Mutating a nanobody against a RelE/StbE family toxin

The target is an addiction module toxin of the RelE/StbE family, from Chloroflexota: MTYRLKLTRQARAEIDTLPGNMRQRIRRTIAQLAENPRPDNAKALRGELRGYYRVRIEAYRIIYTVDDDVVVVEVVRVAKRSPRTYDHL

The starting nanobody, numbered sequentially along its chain: EVQLLESGGGLVQPGGSLRLSCAASGRFDTSYLMGWFRQAPGKGREFVATITGPLLNTYYGDSVKGRFTISRDNSKNTAYLQMNSLRAEDTAVYYCAAGSIFARNLRPPEEYTYWGQGTQVTVSS

Predicted complex (target, then binder):
Amino acid sequence: MTYRLKLTRQARAEIDTLPGNMRQRIRRTIAQLAENPRPDNAKALRGELRGYYRVRIEAYRIIYTVDDDVVVVEVVRVAKRSPRTYDHL
Amino acid sequence: EVQLLESGGGLVQPGGSLRLSCAASGRFDTSYLMGWFRQAPGKGREFVATITGPLLNTYYGDSVKGRFTISRDNSKNTAYLQMNSLRAEDTAVYYCAAGSIFARNLRPPEEYTYWGQGTQVTVSS
């Protein structure tokens, strides 16, 4: 089953500013979420962000939501985790 | 850039109610969480409530749980704070804020990037 992909305005802008090779890797990963929205390397976020998922690619994080009723994946953020970012993320 | 504009503050008697609004404009979308903080004279900014973007998850400070309700209309880019059973200690300037879902904790004010100018709420008999 293929999910529809939506990107927030901020996520689209963040992707557009990525270094070229990383931008392509991020785009491929997002496209793969349409085919499998909960891959083994995705982490369901806890606490205040319950219902959100995260996939890591090197220093970058893709934060997204999945709506199985309307079959949509919405990418909310794509951002680099700084060296001072907390380990559990 | 995101701009935030609060409205709805005023003077109310103890036990009364007020509804605050925060209209967001500029480069704003559901990627931002929206929250309310308050600051009484001589004090720091206290977390009141926050609401996430697409999922509308809500979180409240301990002092306002059960009395205040945060909501959000994504079609209007507006957050609301319904304040019921108001008390004298709720007297403060209330600030709307917008921030990133990358935050480890949604309570510290430093996790919020954009701020409104504030609206005064005074609870007095």

Every structure and outcome here comes from computation, and no affinity has been measured.

Q: Does D29N, in the binder's CDR1, compromise predicted binding relative to the starting design?

A: Yes, it does. The mutation removes a negative charge, but neither version can be placed reliably on the target, so contacts offer no explanation. The start remains the current lead.

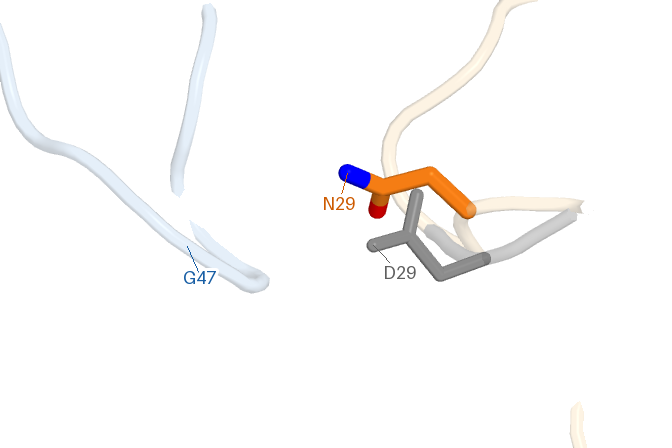
D29N near target G47, with the old binder laid onto the new pose; in close-ups, old side chains are gray, new ones orange and target residues blue. Throughout, dashed lines are the polar contacts of just the one model drawn; the text goes by what most predictions agree on, which may be fewer bonds.

Q: What is your best estimate: do Y32K in CDR1 and G53L in CDR2 together strengthen, weaken or preserve binding?

A: They weaken it, by this estimate. One trades a ring for a positive charge and the other adds bulk. With the pose still uncertain, neither can be singled out, and both are dropped.

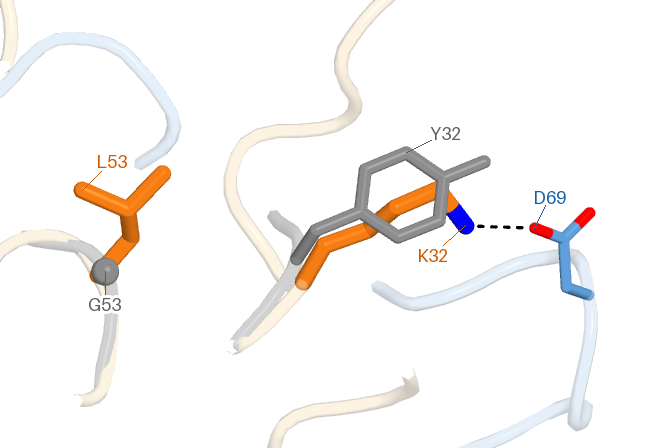
Y32K and G53L with target D69, the old binder laid onto the new pose.

Q: How does G53A change predicted binding?

A: It leaves binding about as is. The added methyl group does not settle the pose, and the current lead keeps glycine.

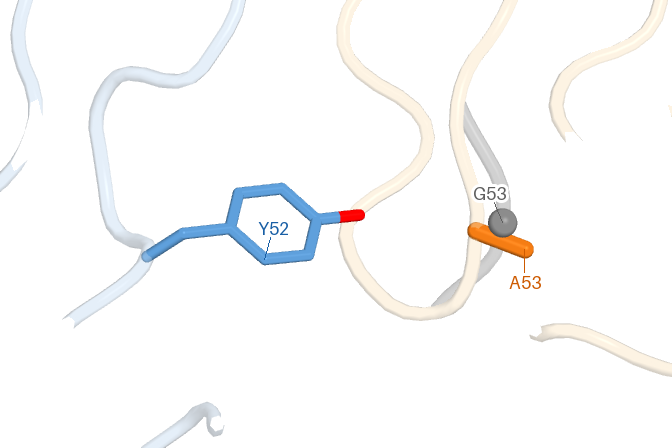
G53A with target Y52.

Q: May I ask whether P54V, in CDR2, is bad news for predicted binding?

A: No, it's good news. A credible pose now emerges, in which V54 rests against target T65 and E74 and its backbone hydrogen-bonds to target Y52. Valine restores the backbone NH that proline lacks and relaxes the loop's geometry, either of which may help. This design becomes the current lead.

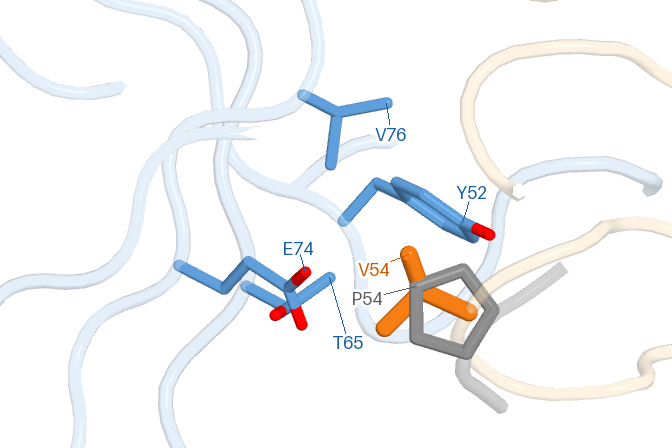
P54V with target Y52, T65, E74 and V76.

Q: Do T30S in CDR1 and V54P together compromise predicted binding relative to the current lead?

A: Yes, they do. Binder position 30 only grazes target T8 and E74 either way. P54 lies against target Y52, E74 and V76, but loses the T65 contact and the backbone hydrogen bond. Binder F102 also shifts from target R81 to R77. Proline is the likelier cause, though the pairing leaves room for doubt. Neither mutation is kept.

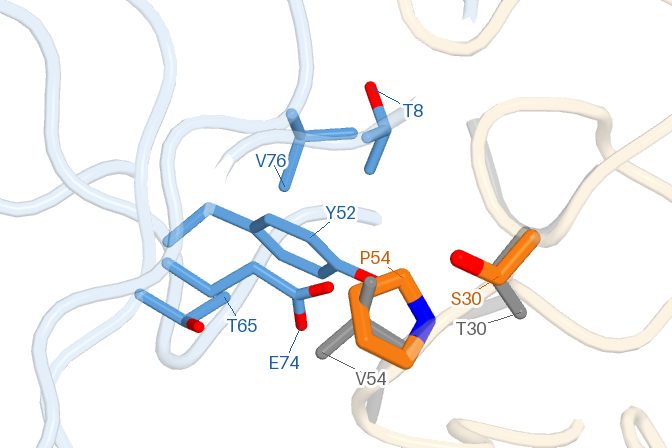
V54P and T30S with target T8, Y52, T65, E74 and V76.

Q: Would you estimate that T30S with F102L, in CDR3, strengthens, weakens or preserves binding?

A: The pair strengthens it, by this estimate. S30 remains at the fringe. F102 lay against target R61, A79, K80 and R81, whereas L102 meets R77 and L89, and binder I101 now reaches R77 too. A smaller hydrophobic side chain may let the loop settle along that arginine's carbon chain. Both mutations enter the current lead.

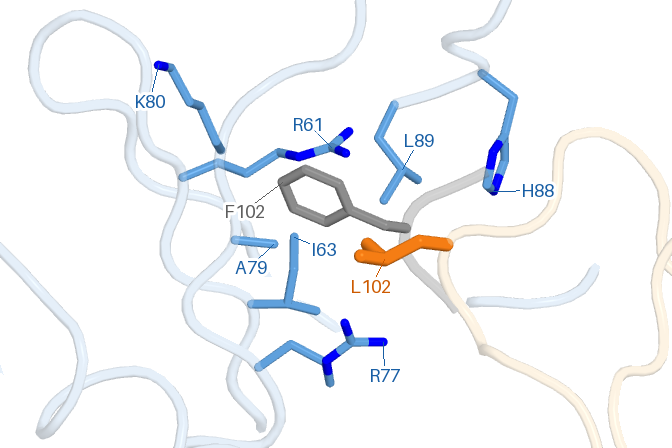
F102L with target R61, I63, R77, A79, K80, H88 and L89.

Q: Briefly, how does the reversal L102F change predicted binding?

A: It erodes binding. The ring touches target I63, R77 and A79 but gives up L89, and binder N57 loses its hydrogen bond to the target E48 backbone. Binder R27 also moves away from the like-charged target R9, evidently too little to compensate. Since S30 is unchanged, this design isolates leucine's advantage, and L102 stays.

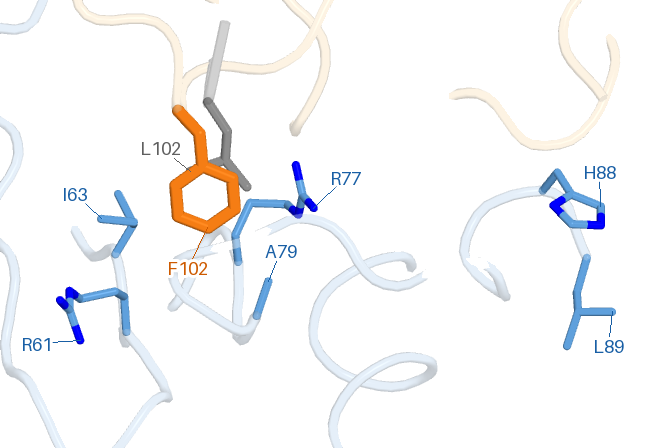
L102F with target R61, I63, R77, A79, H88 and L89.

Q: Are F28L in CDR1 and N57Q in CDR2 bad news for predicted binding?

A: Yes, very bad news. F28 only brushed target R9, while N57 lay against R50 and hydrogen-bonded to the backbone of E48 and R50. Now the binder has no dependable pose. Glutamine may be too long for those bonds, or the ring may have supported CDR1; this design cannot tell us which. Both are discarded.

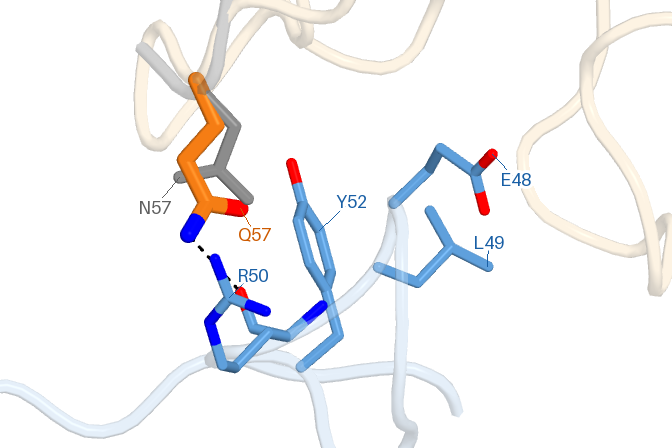
N57Q with target E48, L49, R50 and Y52.

Q: Does N57R compromise predicted binding relative to the current lead?

A: Yes, it does. Arginine keeps the hydrogen bond to the target R50 backbone, but loses the one to E48 and brings its positive charge close to that of R50. A short, neutral amide seems better suited to this loop, so N57 stays.

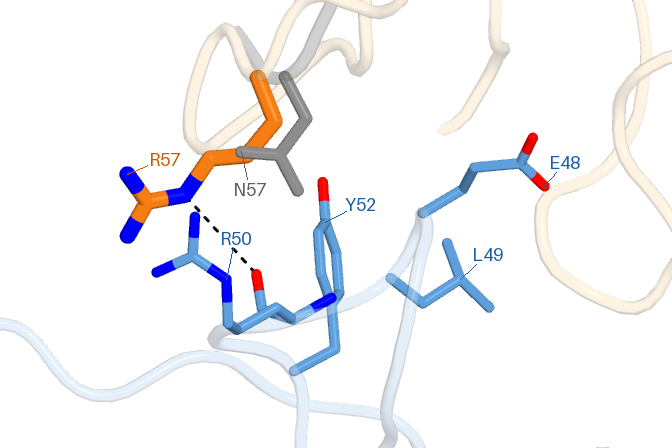
N57R with target E48, L49, R50 and Y52.

Q: What would you estimate for D29N with L102W: stronger, weaker or unchanged binding?

A: Much weaker, by this estimate. D29 lay against target R9 and hydrogen-bonded to the backbone of R9 and Q10, while L102 met R77 and L89. With both replaced, the pose becomes unreliable. Asparagine and a large ring have each fared worse at these positions before, so both may contribute. Neither is kept.

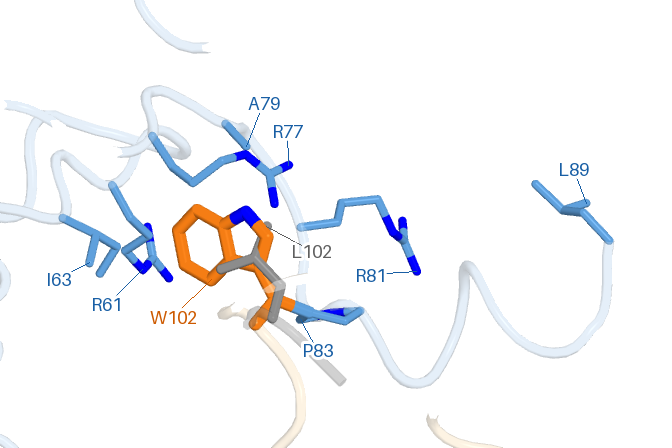
L102W with target R61, I63, R77, A79, R81, P83 and L89.

Q: In short, how does Y59S, in CDR2, change predicted binding?

A: It boosts binding. Both tyrosine and serine touch target E48, so the contacts do not explain the gain. Perhaps a small polar group fits more comfortably beside the glutamate. S59 joins the current lead.

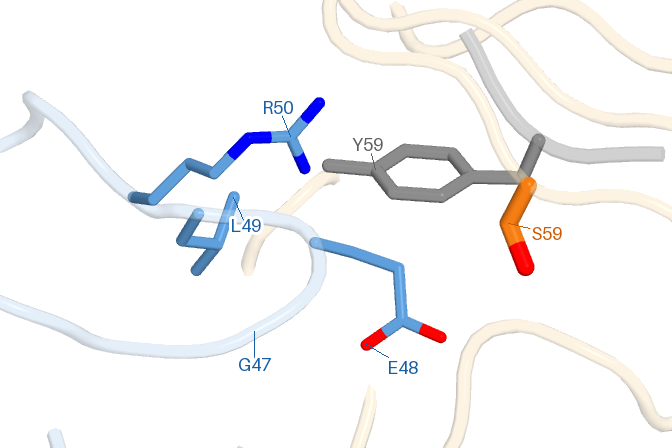
Y59S with target G47, E48, L49 and R50.

Q: If you don't mind my asking, are D29T and V54T bad news for predicted binding?

A: Yes, very bad news. T29 has no lasting contact, forfeiting aspartate's hold on target R9 and Q10. T54 keeps target T65 and hydrogen-bonds to E74, but no longer reaches V76. Binder L106 gains a backbone hydrogen bond to target E48, while I101 leaves R77. The new bonds apparently cannot offset the losses, though the blame cannot be divided. Both mutations are dropped.

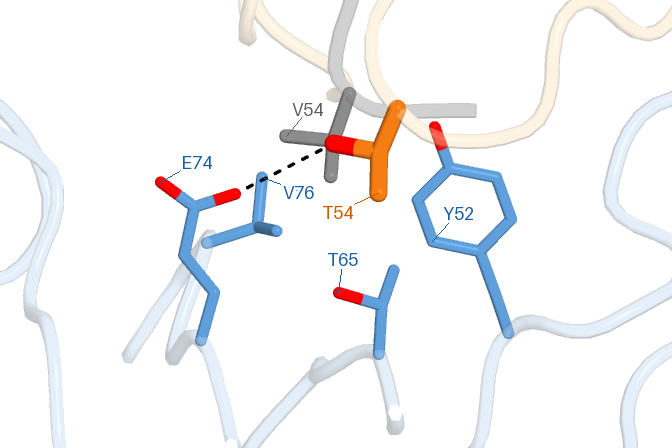
V54T with target Y52, T65, E74 and V76.

Q: Does L106Y, in CDR3, compromise predicted binding relative to the current lead?

A: Yes, it does. Leucine touches target E48, and tyrosine adds L49. The extra contact does not account for the decline, though the ring may be awkward to accommodate. L106 stays.

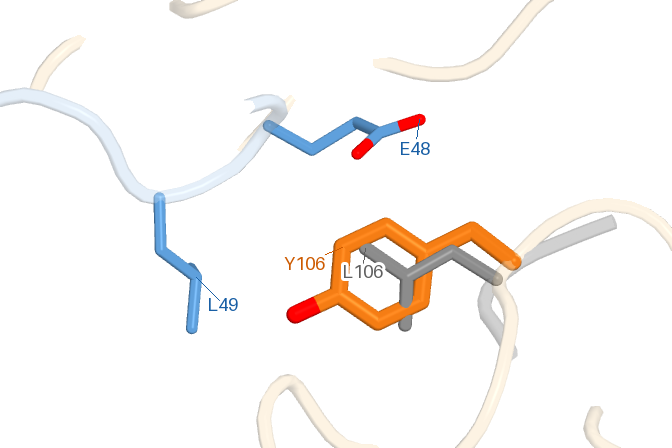
L106Y with target E48 and L49.

Q: By your best estimate, does L102Q strengthen, weaken or preserve binding?

A: It weakens it, by this estimate. In the current lead, L102 nestles against target I63 and R77, whereas glutamine only skims R61 and R77. Binder S100 moves its hydrogen bond from R77 to target Q10, I101 trades packing against R77 for a backbone hydrogen bond, and V54 loses target V76. The site appears to prefer a nonpolar side chain, so leucine remains.

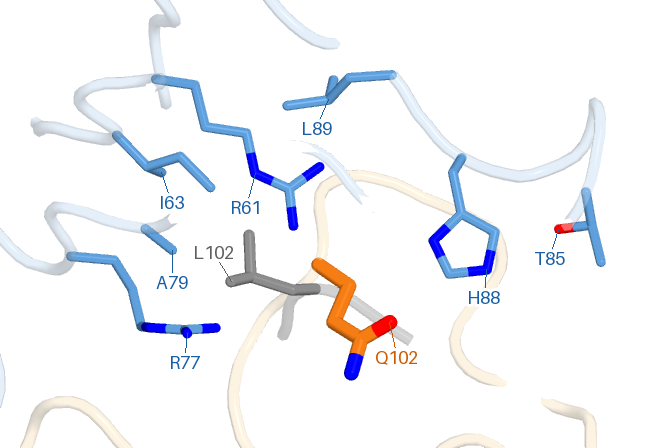
L102Q with target R61, I63, R77, A79, T85, H88 and L89.

Q: Put simply, how does S100G, in CDR3, change predicted binding?

A: It erodes binding severely. Serine hydrogen-bonds to target R77, while glycine makes only glancing contact with Q10 and R77. Binder I101 gains a backbone hydrogen bond to R77 but loses its packing there, and D29 and V54 lose their packing against target R9 and V76. Binder R104 also nears the like-charged target K43 and R54. Such widespread change suggests that serine steadies the loop, and it is retained.

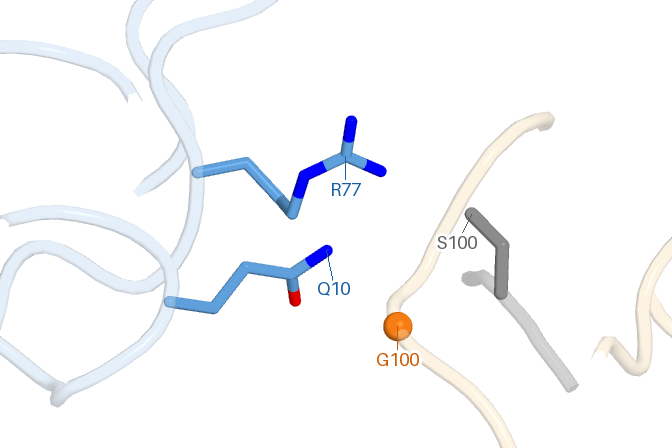
S100G with target Q10 and R77.

Q: Is F28P bad news for predicted binding?

A: Yes, very bad news. Both residues merely brush target R9, so direct contacts do not explain it. Losing the ring or constraining the backbone may distort CDR1 next to D29. F28 stays.

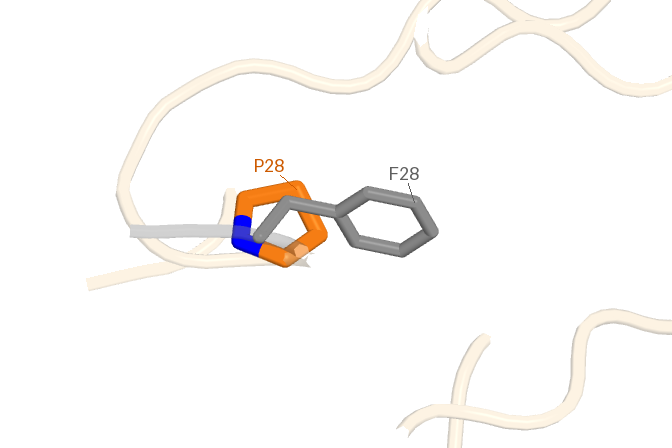
F28P, with no target residue close enough to be drawn.

The best design overall carries T30S, P54V, Y59S and F102L, and has a confidently modelled interface and far better predicted binding than the start: EVQLLESGGGLVQPGGSLRLSCAASGRFDSSYLMGWFRQAPGKGREFVATITGVLLNTSYGDSVKGRFTISRDNSKNTAYLQMNSLRAEDTAVYYCAAGSILARNLRPPEEYTYWGQGTQVTVSS

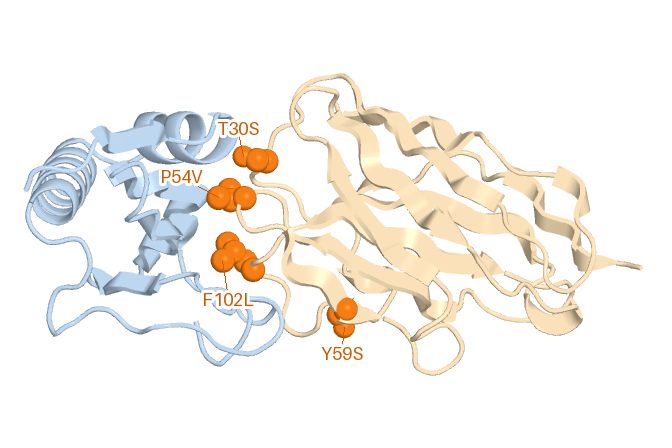
The final complex, with the target pale blue, the binder pale orange and side chains that differ from the start as orange spheres.

So what does this target want? In CDR1, the predictions favor aspartate at 29 for the backbone of target R9 and Q10, with F28 kept beside it and S31 hydrogen-bonding to Q10. In CDR2, they favor valine at 54 against target T65, E74 and V76, a short neutral amide at 57 for the backbone of E48 and R50, and a small serine at 59. Binder T52 and L55, never varied, hold target Y52.

In CDR3, they favor serine at 100 to hydrogen-bond with target R77, flanked by aliphatic I101 and L102 covering target L49, Y52, I63 and R77, and leucine at 106 beside E48. The untested binder residues R104 and E111 add modelled salt bridges to target D87 and R84, respectively.

The predictions argue against proline at 28 or 54, removing the charge at 29, arginine at 57, glycine at 100, rings or glutamine at 102, and tyrosine at 59 or 106. At these last three positions, they favor a modest side chain over a large ring.